Designing an antibody against a DUF3572 domain protein

The target is a DUF3572 domain-containing protein from Aureimonas ureilytica: MRDRKTRSGKDAETIGIEALSFLASDQDLMQRFLDVTGIEADEVRTLVSHQSFFVGVLDFISAHEPTLMTFCGFAALQPDEVSNARRKLDAGW

The starting antibody Fv, with each chain numbered sequentially, is: VH: EVQLQQSGPELVKPGASVKISCKASGYTFTDYYIHWVKQSHGKSLEWVGYTDPGTGKIGYNQKFKSKATLTLDNSSRTAYMELRSLTSEDSAVYYCVREDIDDSGYFVFYWGQGTTLTVSS VL: DIKMTQSPSSMYASLGERVTITCKASQGIVFFLSWFQQKPGKSPKTLIYREDELADGVPSRFSGSGSGQDYSLTISSLEYEDMGIYYCLQGLLNPFTFGAGTKLELK

Nothing here is measured in a lab, and every structure and outcome is a computed prediction.

The first trial puts proline in place of heavy Ile101, and predicted binding stays about the same. Neither side chain makes steady contact with the target from this spot in CDR-H3, which may be why a rigid proline is tolerated even though the pose shifts. The starting design remains the template, the best design so far on which each trial builds.

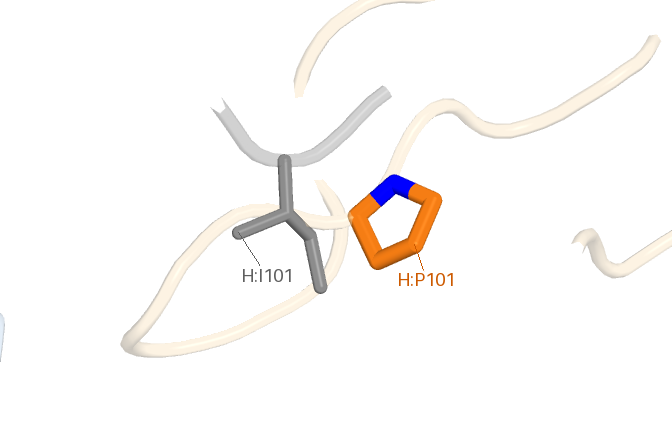
Proline in place of heavy Ile101, with the old side chain gray and the new one orange; target residues, blue in these close-ups, are too distant to draw here. Here and below, any dashes link polar atoms that lie close in one sampled model; the discussion ignores those that don't recur across predictions.

With valine in place of light Phe32, binding is tentatively predicted to fall. The phenylalanine, in CDR-L1, rests against target Val48, while the variant cannot be placed on the target with confidence. Valine is hydrophobic too, but probably too short to do the ring's job. The template keeps Phe32.

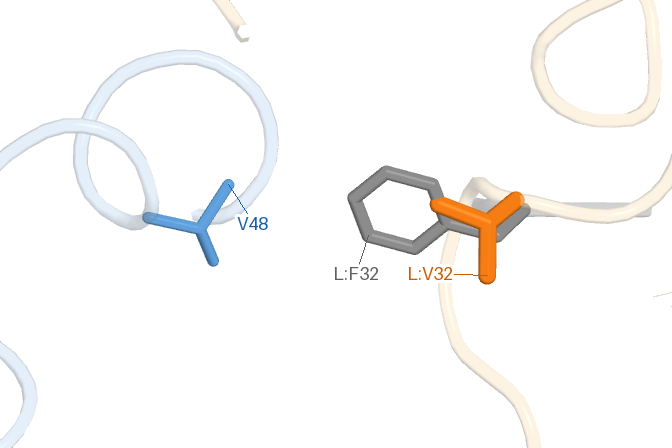
Valine in place of light Phe32, beside target Val48.

A variant with proline in place of light Gly28 and serine in place of light Leu93 behaves as a much poorer binder in the model. In the template, the backbone of Gly28 in CDR-L1 hydrogen bonds to target Ser21 and Ser25, and Leu93 in CDR-L3 lies against target Ile17 and Glu18. The variant has no reliable pose. Proline restricts the backbone and lacks an amide hydrogen, while serine gives up hydrophobic surface, so either could be responsible. Neither is kept.

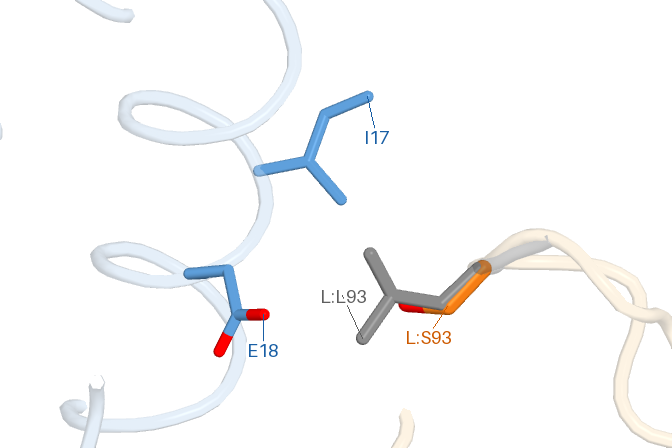
Serine in place of light Leu93, laid onto the template's pose near target Ile17 and Glu18.

Arginine in place of heavy Gly105, together with aspartate in place of light Gly91, boosts predicted binding. Neither position, in CDR-H3 and CDR-L3 respectively, holds a steady target contact before or after. The pose shifts, however, and CDR-L2 meets target Arg45 differently: light Arg50 gains a backbone hydrogen bond to it, and light Glu51 forms a salt bridge as light Glu53 loses one. The benefit seems indirect and cannot be assigned to either substitution. Both enter the template.

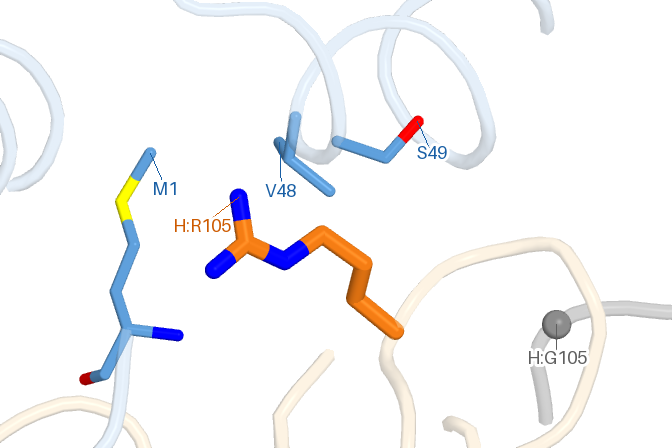
Arginine in place of heavy Gly105, with the old binder laid onto the new pose and target Met1, Val48 and Ser49 drawn.

Bearing aspartate in place of heavy Ser104 and serine in place of heavy Tyr106, the binder is expected to hold the target more strongly. Ser104 only grazes target Arg45. Tyr106, which hydrogen bonds to that arginine in the starting design, already has no steady contact in the template. The pose moves again, and neither new CDR-H3 residue settles against the target, so the contacts do not explain the gain. Both are carried forward.

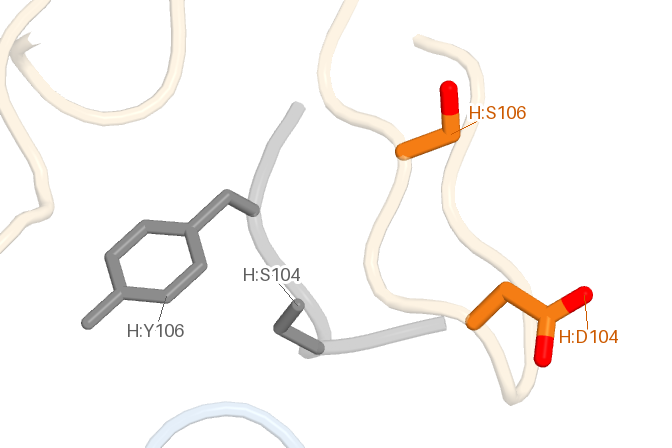
Aspartate in place of heavy Ser104 and serine in place of heavy Tyr106, with the old binder laid onto the new pose and no target residue near enough to draw.

The variant with serine in place of light Gly28, modelled with the target, appears to be a far weaker binder. The glycine's backbone bonds to target Ser21 and Ser25 give way to an uncertain pose, and this time there is no second substitution to blame. The loop probably sits too close to the target helix to fit even a small side chain, or needs a backbone shape that glycine adopts most easily. Gly28 stays.

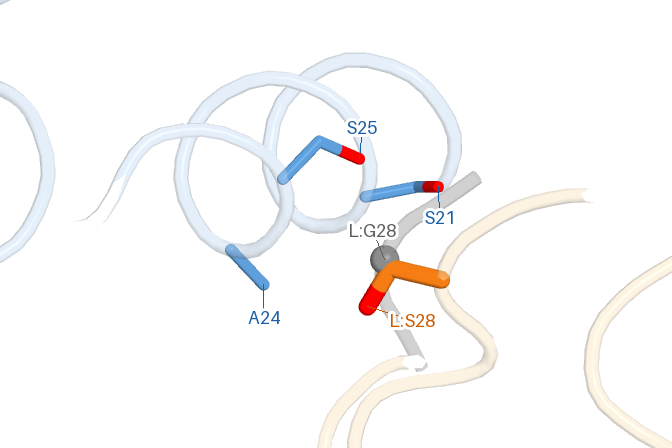
Serine in place of light Gly28, with target Ser21, Ala24 and Ser25.

When serine goes in place of heavy Tyr50 and tyrosine in place of light Ile29, predicted binding weakens sharply. Heavy Tyr50, in CDR-H2, has no steady target contact, and light Ile29 just brushes target Ala24. No dependable pose emerges for the variant. A bulky ring next to light Gly28 could distort CDR-L1, though the heavy substitution may also contribute. The template is unchanged.

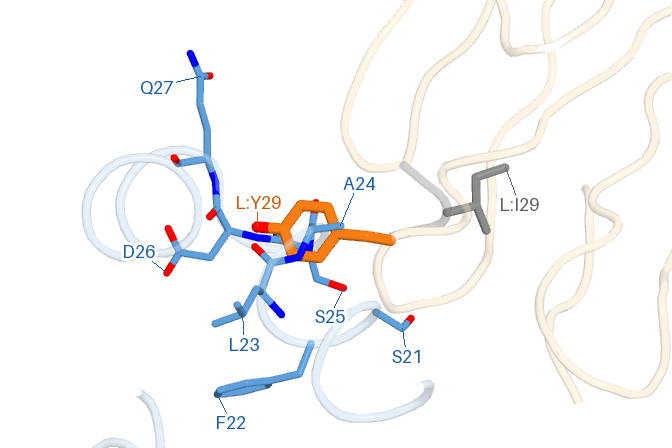
Tyrosine in place of light Ile29, laid onto the template's pose beside target Ser21 through Gln27.

With tyrosine in place of both light Leu92 and light Phe96, the tentative prediction is greatly reduced binding. Leu92 nestles against target Ile17 and Ser21, while Phe96, further along CDR-L3, makes no lasting contact. The variant cannot be placed confidently. Tyrosine may be too large for the leucine's spot, but the pair does not separate that from an effect at position 96. Both are dropped.

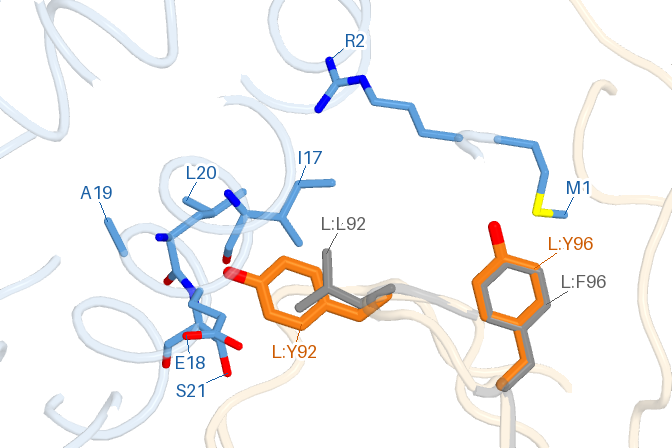
Tyrosines in place of light Leu92 and Phe96, laid onto the template's pose with target Met1, Arg2 and Ile17 through Ser21.

The variant with histidine in place of light Arg50 behaves as an improved binder in the model. Arg50 makes a backbone hydrogen bond to target Arg45, but also brings its own positive charge close to that residue. Histidine keeps the bond and is mostly uncharged at neutral pH, so relief of repulsion is the likely reason. The gain comes despite a shift in pose that parts light Phe31 from target Val44 and light framework Gln69 from target Ser25. His50 joins the template.

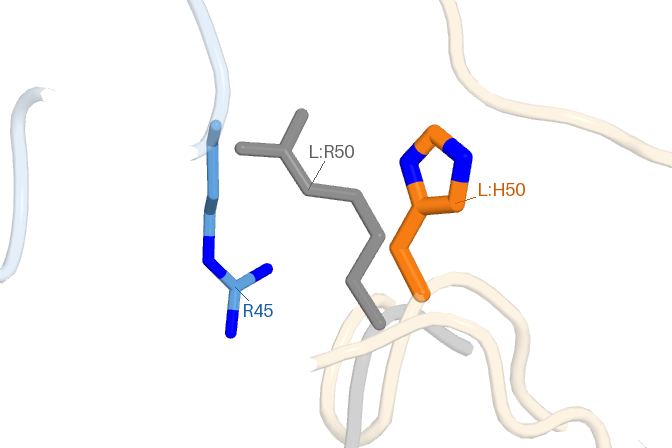
Histidine in place of light Arg50, next to target Arg45.

Lysine in place of light Leu92 greatly reduces predicted binding. The leucine's fit against target Ile17 and Ser21 is replaced by a pose too uncertain to read. Burying a charge against an isoleucine is costly, and alongside the earlier tyrosine variant, this suggests that the position prefers a nonpolar side chain of about leucine's size. Leu92 is retained.

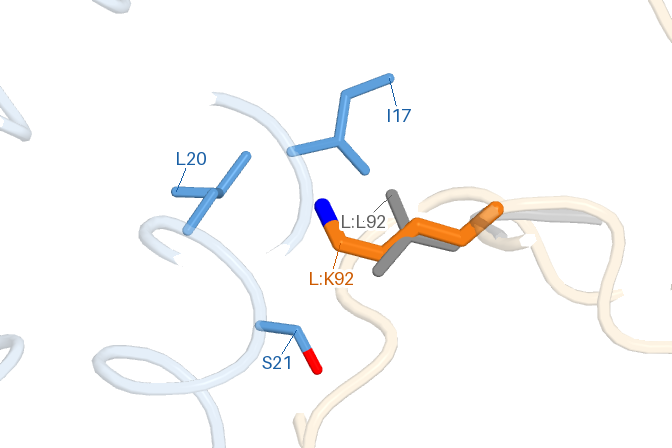
Lysine in place of light Leu92, laid onto the template's pose near target Ile17, Leu20 and Ser21.

Bearing glycine in place of heavy Asp102 and methionine in place of light Ala55, the binder is predicted to bind much less strongly. Neither position, in CDR-H3 and CDR-L2 respectively, touches the target steadily in either design. The pose shifts and light Phe31 loses its contact with target Val48. The substitutions may alter how the loops are supported, but the contacts do not show how. Neither is adopted.

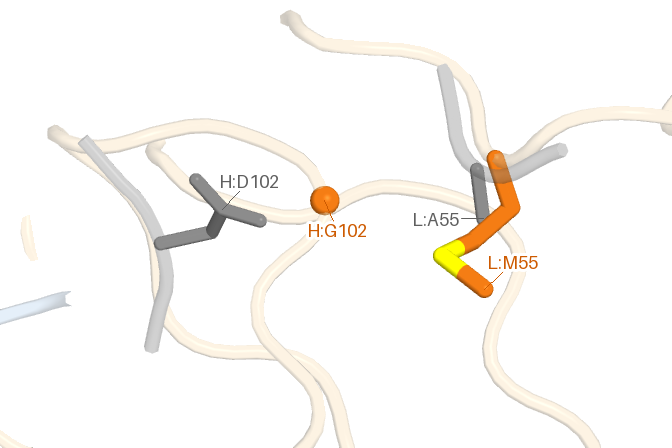
Glycine in place of heavy Asp102 and methionine in place of light Ala55, with the old binder laid onto the new pose and no target residue within drawing range.

Modelled with leucine in place of light Gly28 and tyrosine in place of light Asp52, the antibody looks like a far weaker binder. In the template, Gly28 bonds to the two target serines and Asp52, in CDR-L2, forms a salt bridge with target Arg45. The variant finds no trustworthy pose. Given the result with serine at position 28, leucine alone might be enough, so this says little about Asp52 itself. The template stands.

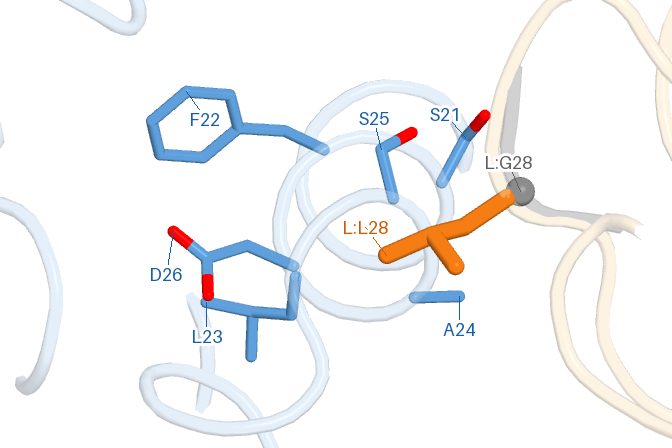
Leucine in place of light Gly28, laid onto the template's pose beside target Ser21 through Asp26.

When glycine goes in place of heavy Phe107, predicted binding should persist about unchanged. The pose shifts, but this CDR-H3 position has no steady target contact with or without its ring, which fits an interface carried by the light chain. The template keeps Phe107.

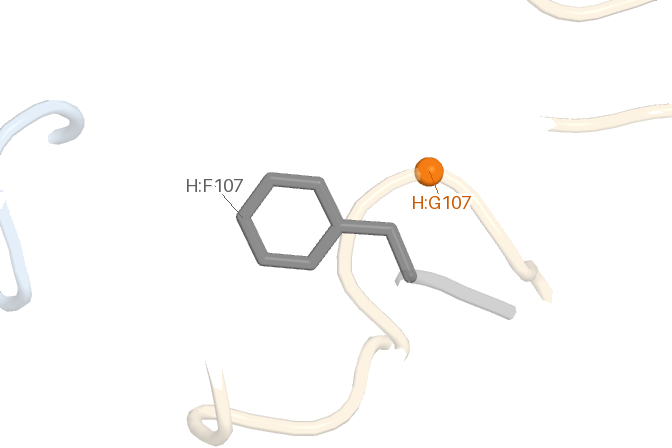
Glycine in place of heavy Phe107, with no target residue close enough to show.

After methionine goes in place of light Ile29 and threonine in place of light Asp52, the tentative forecast is much weaker binding. Methionine skims target Ala24 just as isoleucine does, but neutral threonine loses the salt bridge to target Arg45. As the pose moves, light His50 loses its bond to that arginine and light Leu92 leaves target Ser21. The missing charge is a plausible cause, although methionine cannot be cleared. Both are set aside.

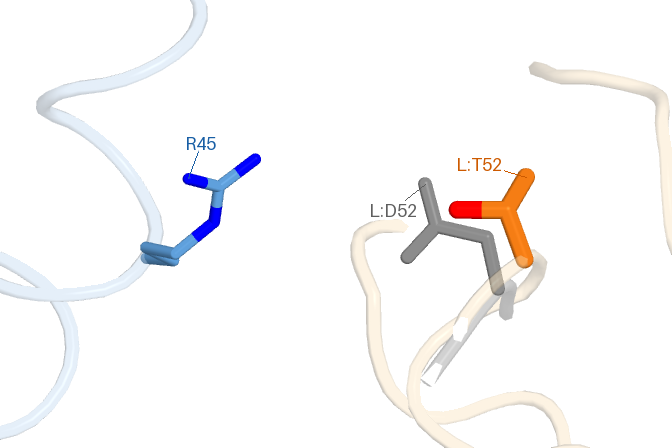
Threonine in place of light Asp52, near target Arg45.

A variant with glutamine in place of heavy Tyr50 and serine in place of light Gly28 behaves as a badly compromised binder in the model. Tyr50 has no steady target contact to lose, whereas Gly28 supplies the backbone bonds to target Ser21 and Ser25. The pose is again unreliable. Serine alone has a similar effect on an earlier template, so the glutamine's role is unknown. Neither is kept.

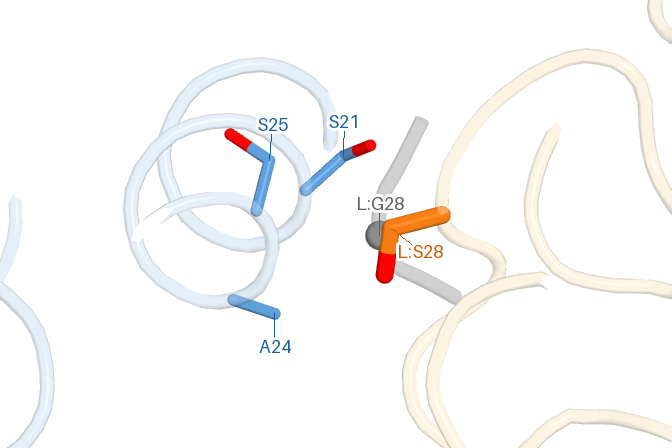
Serine in place of light Gly28, shown with target Ser21, Ala24 and Ser25.

Alanine in place of light Glu51, combined with serine in place of light Asn94, cuts predicted binding steeply. Alanine cannot continue the glutamate's salt bridge with target Arg45. Serine, in CDR-L3, adds only a glancing touch on target Arg7 where asparagine has no steady contact. In the shifted pose, light Phe31 leaves target Val48 and light Leu92 leaves target Ser21. The lost acid is the likelier culprit, though it is not tested alone. The template is unchanged.

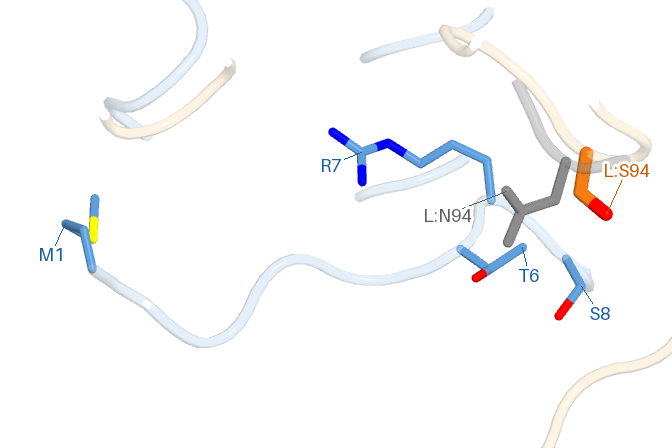
Serine in place of light Asn94, with target Met1, Thr6, Arg7 and Ser8.

Bearing glycine in place of heavy Lys57 and glutamine in place of light Asp52, the binder is expected to bind far less strongly. Position 57, in CDR-H2, makes no steady contact either way. Glutamine is polar but uncharged, and only brushes target Arg45. The pose shifts, light His50 and Glu51 lose their bonds to that arginine, and light Leu92 slips from target Ser21. Asp52 may help hold this whole arrangement together, though a role for the heavy substitution remains possible. Neither is carried forward.

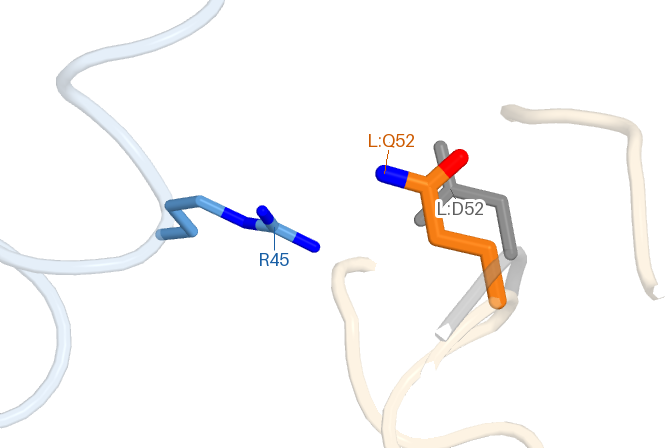
Glutamine in place of light Asp52, beside target Arg45.

With leucine in place of light Phe31 and threonine in place of light Asp52, the modelled antibody seems a much weaker binder. Phe31, in CDR-L1, spans target Arg45 and Val48, while the smaller leucine reaches only Arg45. Threonine trades the salt bridge for a faint touch on the same arginine. Either loss could matter, and the template keeps both original residues.

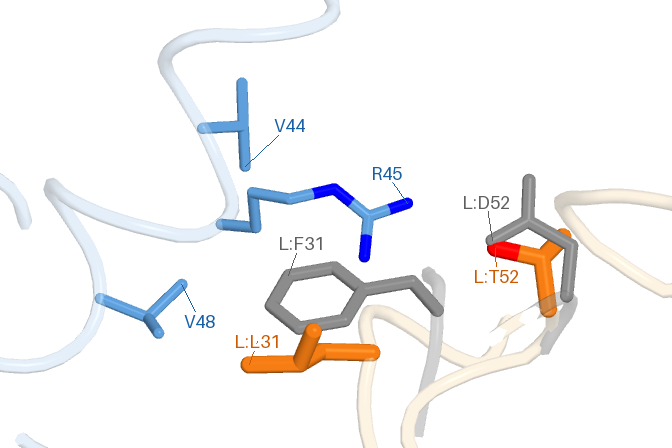
Leucine in place of light Phe31 and threonine in place of light Asp52, with target Val44, Arg45 and Val48.

The best design overall is the template completed by light His50, and it also carries light Asp91 and heavy Asp104, Arg105 and Ser106. It has a confidently modelled interface and is predicted to bind far better than the starting design.

Its sequence is: VH: EVQLQQSGPELVKPGASVKISCKASGYTFTDYYIHWVKQSHGKSLEWVGYTDPGTGKIGYNQKFKSKATLTLDNSSRTAYMELRSLTSEDSAVYYCVREDIDDDRSFVFYWGQGTTLTVSS VL: DIKMTQSPSSMYASLGERVTITCKASQGIVFFLSWFQQKPGKSPKTLIYHEDELADGVPSRFSGSGSGQDYSLTISSLEYEDMGIYYCLQDLLNPFTFGAGTKLELK

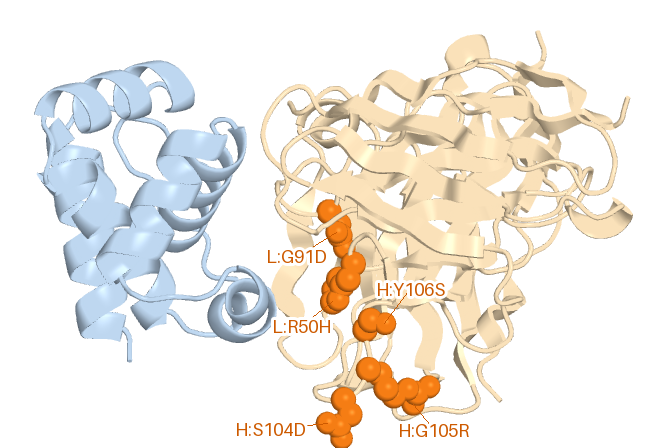
The whole final complex, with the target pale blue, the binder pale orange and the side chains that differ from the start as orange spheres.

Against this helical site, the predictions favor an interface carried by the light chain. Around target Arg45, they favor acids at light 51 and 52 and histidine over arginine at light 50. Every variant that removes one of those acids fares much worse, although each carries a second substitution. Against target Ser21 and Ser25, they favor glycine at light 28, bonding through its backbone, with serine, proline and leucine all to be avoided.

The favored packing comes from phenylalanines at light 31 and 32 over target Val48, and leucines at light 92 and 93 against target Ile17. The evidence is clearest for keeping the large ring at 32 and keeping lysine out of 92. Light Gln27, which bonds to target Ser21 and touches target Phe74, and light Val30, against target Leu20, complete the interface but are untested. Heavy positions 101 and 107 tolerate the substitutions tried, yet other changes away from the contacts move predicted binding in both directions, so a residue that does not touch the target cannot be assumed free to change.